The target is a segment of human protein FAN (NSMAF): NISEKLHMECKAEMVTPLVTNPGHVCITDTNLYFQPLNGYPKPVVQITLQDVRRIYKRRHGLMPLGLEVFCTEDDLCSDIYLKFYEPQDRDDLYFYIA

The starting binder is an antibody Fv: VH: EVQLVESGGGLVQPGGSLRLSCAASGFTFSSYYMNWVRQAPGKGLEWVSVISGSGDYTYYADSVKGRFTISRDNSKNTLYLQMNSLRAEDTAVYYCAKDIEVGDTYEFDYWGQGTMVTVSS VL: DIQMTQSPSSLSASVGDRVTITCRASQSISDYLNWYQQKPGKAPKLLIYAASSLQSGVPSRFSGSGSGTDFTLTISSLQPEDFATYYCQQDYSYLTFGQGTRLEIK

Predicted starting complex, target first:
Amino acid sequence: NISEKLHMECKAEMVTPLVTNPGHVCITDTNLYFQPLNGYPKPVVQITLQDVRRIYKRRHGLMPLGLEVFCTEDDLCSDIYLKFYEPQDRDDLYFYIA
Amino acid sequence: EVQLVESGGGLVQPGGSLRLSCAASGFTFSSYYMNWVRQAPGKGLEWVSVISGSGDYTYYADSVKGRFTISRDNSKNTLYLQMNSLRAEDTAVYYCAKDIEVGDTYEFDYWGQGTMVTVSS
Amino acid sequence: DIQMTQSPSSLSASVGDRVTITCRASQSISDYLNWYQQKPGKAPKLLIYAASSLQSGVPSRFSGSGSGTDFTLTISSLQPEDFATYYCQQDYSYLTFGQGTRLEIK
């Protein structure tokens, strides 16, 4: 999409109840992407920013590294939990979306 | 208006148990992380424990781990602290505290007035 | 474990004075630092969060600054109602409070 502009990119992990998947988070003017590391057969996650209804800062362990993203108010098939390696990256992403 | 009211404090002997309660009103209780913070007489503040809005995550200060259990009942808007194997150093006013945001920021904008726990032989 | 050390332990100052209280962390905590005011017999009250953000309802004479390991709470013109004990608290890893600074007004 030639109209998309990258705002930031950082390393992160997508956390699920069963497994944690390392990868990269990218945010553009229209979408949030999570790209798993090469070698994992997981698909790229794409969330349209207009569909984000709630976003919460979360602690992972006791560090301010978690971000929970909900795409609708009800039940979200694309809800994701991201764990960052640096608090600044989590906070920067939060402020872009919020 | 946000209100937090602690209860359940009292005098107990070392090795005894107490259960503290914190009644919450004026906000969507189930959405917020809740904390216990204590203050020994004439001393500073010490964080004790935290519980997530759903109750799925709990964490404890090392000084109370294994002896205290934080819990909540979202249908009653009530936070609990079960204190077992009490020691003299647990003597303090116990406050419940609410995070300023729905996330677990540990920036406590509302506190109760506290309930006194005295552990002495 | 992150230790928070406040200075001074106590101070006396006059109404109208500029008062500065410092808080030092044993390791970098970025801006994850909060300030509380506690009056005798009362619960603590949040003044400043994220090192420098003023909580709603707190008078503008209160301000916070700092990042990393060294933080400052400033009261620009001390008022009689500012008599209290002030605590810093880090929320970078676990939650720890400083030992407190008692402010007496003379």

The site comprises a largely basic strand and loop (K57, R58, R59, H60), its nonpolar continuation (G61, L62, M63, P64), and E86 with the adjoining helix (P87, Q88, R90, D91). Numbering runs sequentially along each chain and follows no antibody scheme. All structures, and all judgments of whether a mutation helps, harms or preserves binding, are computed rather than measured. Each variant is compared with the parent sequence, meaning the best design so far.

Heavy-chain D104Q leaves predicted binding as poor as before. With or without this charge in CDR-H3, the model cannot place the antibody reliably, and the starting design remains the parent sequence.

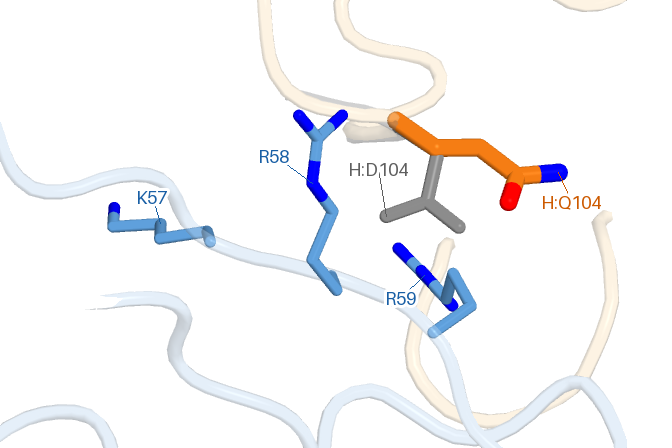
Heavy-chain D104Q is shown with the old side chain in gray, the new one in orange, and target K57, R58 and R59 in blue. Only one of the repeated predictions is pictured each time, with dashes for its possible hydrogen bonds; only those that persist from model to model count as bonds in the text.

Heavy-chain D99G is predicted to improve binding greatly and is carried forward. A well-defined complex emerges, although G99 makes no lasting contact with the target. The effect is presumably indirect: removing a charged side chain and freeing the backbone may let CDR-H3 adopt a shape that fits the site.

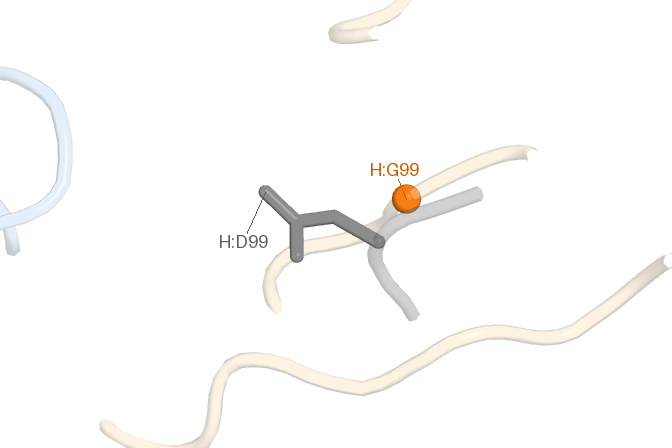
Heavy-chain D99G is shown with the old binder laid onto the new pose and no target residue near enough to draw.

Combining heavy-chain Y33S with light-chain S30R, D91G and Y94F makes little difference to predicted binding, so the parent sequence stays. Light-chain R30 gains salt bridges to target D91 and D92 and rests against F95. However, light-chain G91 cannot form the aspartate's salt bridge to target R59, light-chain F94 gives up target L62, and heavy-chain S33 loses target G61. Gains and losses may cancel.

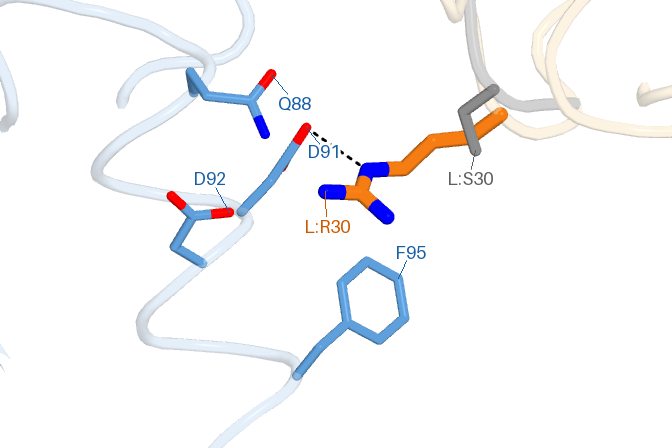
Light-chain S30R appears with target Q88, D91, D92 and F95, the old binder overlaid on the new pose.

Heavy-chain I100Y is neutral by the model and is not kept. Neither side chain engages the target steadily. Heavy-chain D104 loses its salt bridge to target R59, which suggests that this pairing is dispensable.

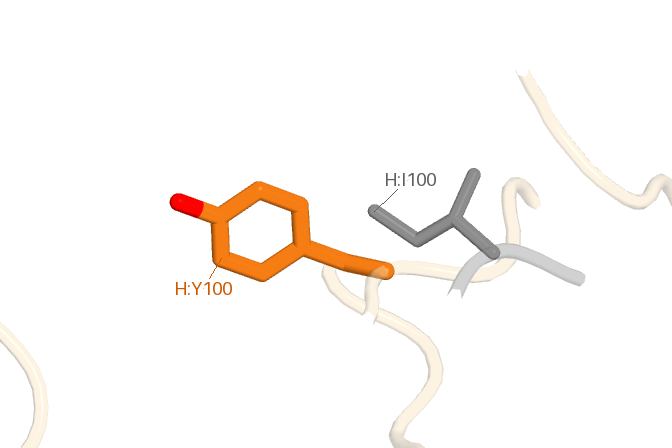
Heavy-chain I100Y has no target residue close enough to draw.

Heavy-chain E101I and D104M with light-chain D91Q are predicted to impair binding severely and are discarded. In the parent sequence all three acidic residues meet target R59, and heavy-chain D104 also pairs with target R90. Without them, no reliable complex is found. Lost charge complementarity is a likely cause, though no single mutation can be blamed.

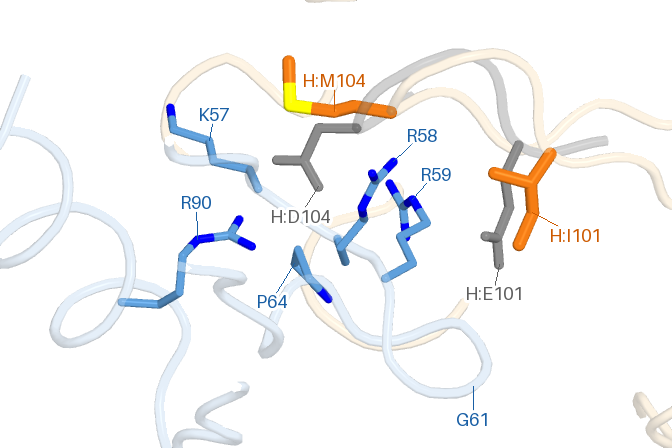
Heavy-chain D104M and E101I are shown with target K57, R58, R59, G61, P64 and R90.

The variant with heavy-chain E101D, V102Y and T105Y is less likely to bind, by the model, and is dropped. The shorter aspartate loses the glutamate's contact with target R59, while the tyrosines only graze R58 and R59. Heavy-chain Y33 also leaves target G61 and L62. The added bulk apparently buys little new interface.

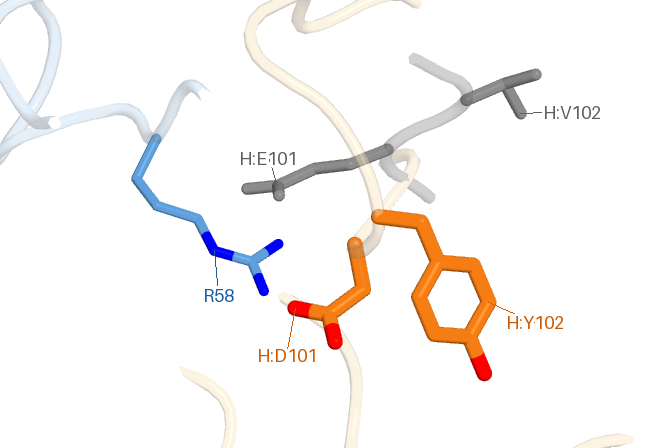
Heavy-chain E101D and V102Y appear with target R58, the old binder overlaid on the new pose.

Heavy-chain V50A, D56G, Y57S and I100Y with light-chain Y92W are predicted to stabilize the complex greatly, and all five enter the parent sequence. Light-chain Y92 reaches only target P87, whereas the larger tryptophan ring spans P64, P87, Q88 and D91. Prolines offer good packing surfaces for aromatic rings, making this a plausible source of the gain, although it is not tested alone. In the heavy chain, A50 still touches target L62, S57 loses the contact with G61, and positions 56 and 100 remain unengaged. Heavy-chain W47 and Y59 now also close around target L62.

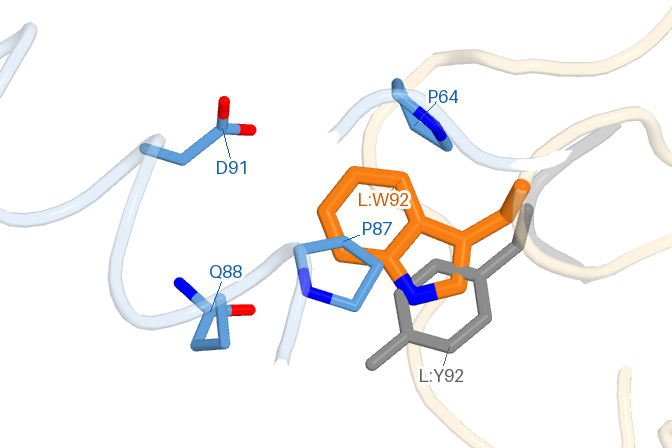
Light-chain Y92W is shown with target P64, P87, Q88 and D91.

Pairing heavy-chain D104E with light-chain W92H is predicted to impair binding, so neither is retained. The glutamate preserves the aspartate's contacts but brings its negative charge close to target D91. The smaller histidine covers only target P87. Repulsion, reduced packing or both could explain the decline.

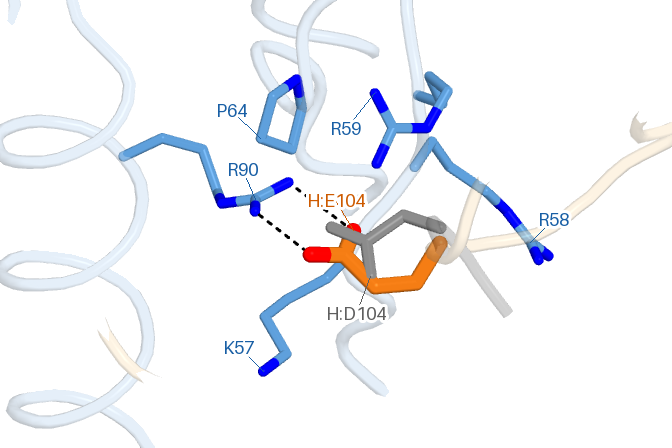
Heavy-chain D104E appears with target K57, R58, R59, P64 and R90.

With heavy-chain S54Y and light-chain S93R, predicted binding improves slightly, and both are kept. Light-chain S93 merely brushes target L62 and M63, while the long arginine lies against M63 and forms a salt bridge with E86. Heavy-chain position 54 has no stable contact either way, so the arginine is the likelier contributor.

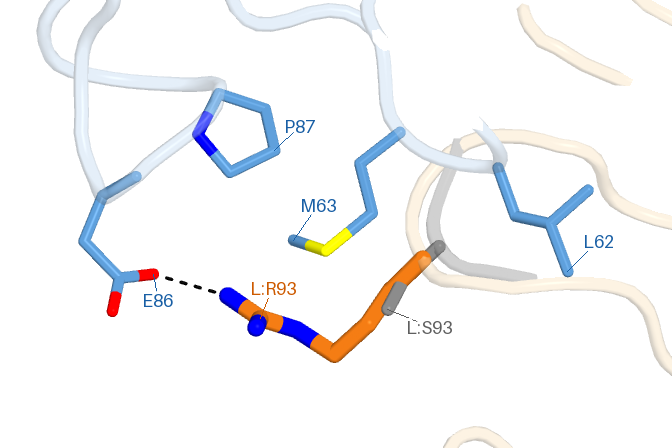
Light-chain S93R is shown with target L62, M63, E86 and P87.

Heavy-chain Y59M plus light-chain Y32R is predicted to destabilize the complex, and the parent sequence stands. Light-chain Y32 rests on target P64 and hydrogen-bonds to R90. Arginine does neither, perhaps because a positive charge is unwelcome beside R90. Heavy-chain M59 still touches target L62, but that does not show it is harmless.

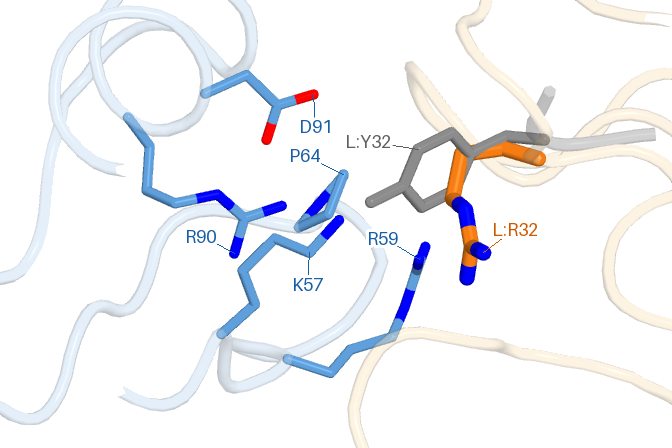
Light-chain Y32R appears with target K57, R59, P64, R90 and D91.

Heavy-chain Y54S and G55Y make the antibody slightly more likely to bind, by the model, and are adopted. Together they move a tyrosine one place along CDR-H2, where neither position holds the target before or after. Heavy-chain Y100 gains packing against target R59, but the mutated residues' own contacts do not explain the result.

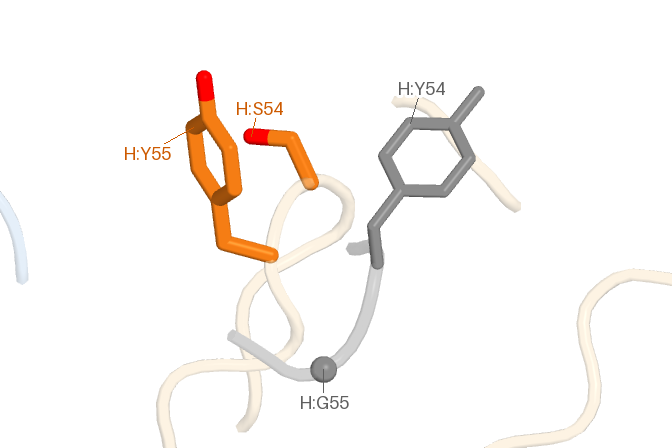
Heavy-chain Y54S and G55Y are shown with no target residue near enough to draw.

Heavy-chain Y59M alone is predicted to impair binding and is rejected. Methionine keeps target L62 and adds G61, yet heavy-chain Y106 loses L62, heavy-chain Y100 loses its packing on R59, and light-chain D91 loses its salt bridge. The rigid tyrosine may organize the surrounding interface better than a flexible side chain can.

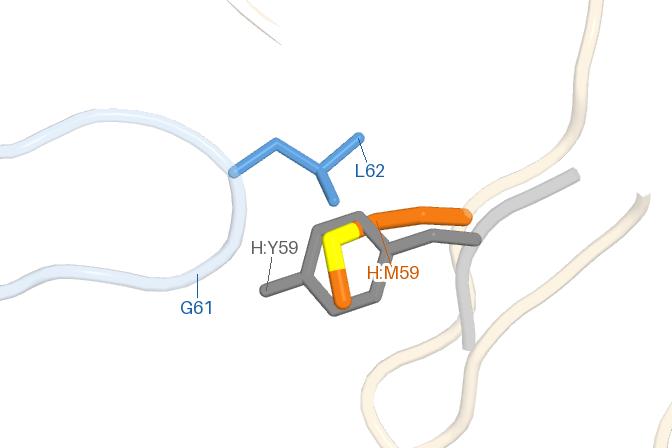
Heavy-chain Y59M appears with target G61 and L62.

Heavy-chain G103W with light-chain D91W is predicted to destabilize the complex severely and is discarded. Both original residues hydrogen-bond to target R59 through their backbones, and the aspartate adds a salt bridge. With the tryptophans, the model finds no dependable binding arrangement. Two large rings probably crowd the space around R59, though their effects cannot be separated.

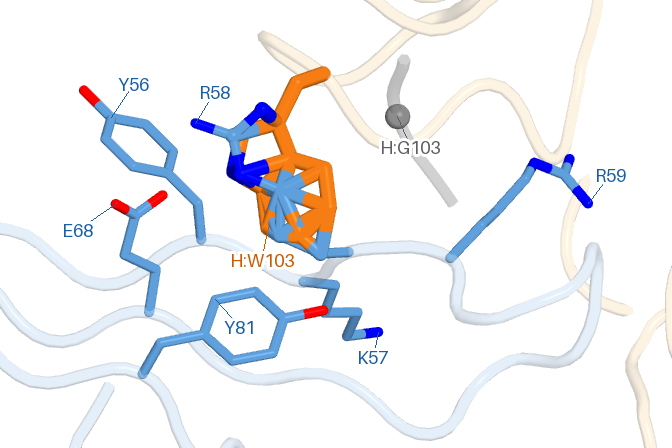
Heavy-chain G103W is shown with target Y56, K57, R58, R59, E68 and Y81.

Heavy-chain N35S and Y55G leave predicted binding about the same and are not adopted. Neither position contacts the target consistently, before or after. The salt bridge from light-chain D91 to target R59 disappears at no clear cost, so its loss alone is unlikely to explain the earlier setbacks.

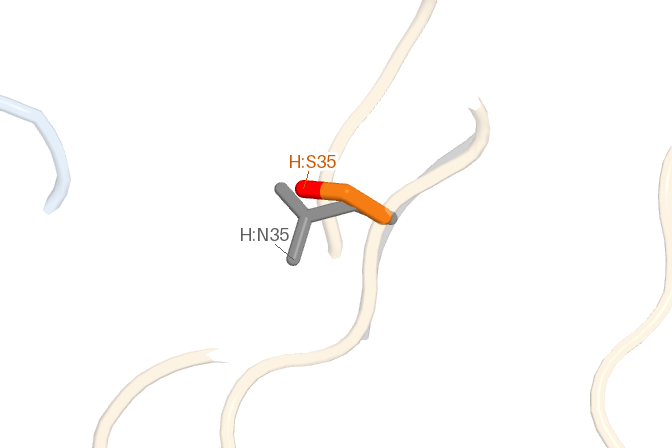
Heavy-chain N35S has no target residue close enough to draw.

The best design carries heavy-chain V50A, G55Y, D56G, Y57S, D99G and I100Y with light-chain Y92W and S93R. Its interface is modelled confidently, and it is predicted to bind far better than the start.

Its sequence is: VH: EVQLVESGGGLVQPGGSLRLSCAASGFTFSSYYMNWVRQAPGKGLEWVSAISGSYGSTYYADSVKGRFTISRDNSKNTLYLQMNSLRAEDTAVYYCAKGYEVGDTYEFDYWGQGTMVTVSS VL: DIQMTQSPSSLSASVGDRVTITCRASQSISDYLNWYQQKPGKAPKLLIYAASSLQSGVPSRFSGSGSGTDFTLTISSLQPEDFATYYCQQDWRYLTFGQGTRLEIK

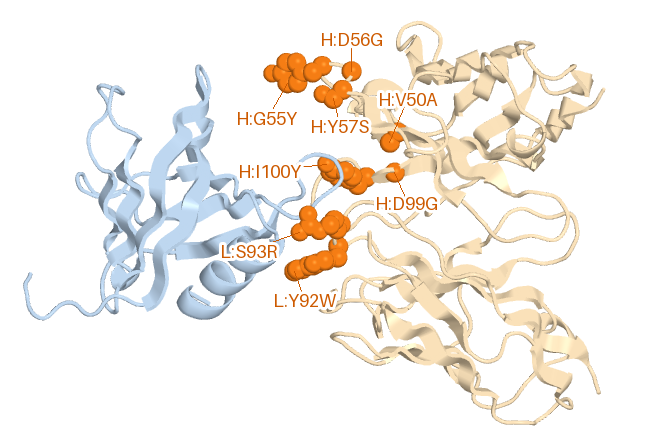
The whole complex shows the target in pale blue, the binder in pale orange, and side chains that differ from the start as orange spheres.

The predictions favor a binder that surrounds target R59 with backbone hydrogen bonds, here from heavy-chain G103 and D104 and light-chain D91, with those aspartates pairing with target R90 and R59 respectively. Glycine at heavy-chain 99 is the one large gain traced to a single mutation, probably acting through loop shape.

They also favor aromatic side chains along the target loop from R59 to M63: heavy-chain Y33, W47, Y59, Y100 and Y106, and light-chain Y94. Toward the helix, the preferred light-chain residues are tyrosine at 32 for target P64 and R90, tryptophan at 92 for target P87, Q88 and D91, and, more modestly, arginine at 93 for target E86.

The model argues against methionine at heavy-chain 59. On the less direct evidence of combined mutations, it also disfavors stripping the acidic cluster, crowding target R59 with tryptophans, lengthening heavy-chain D104, shrinking light-chain W92, and replacing light-chain Y32 with arginine.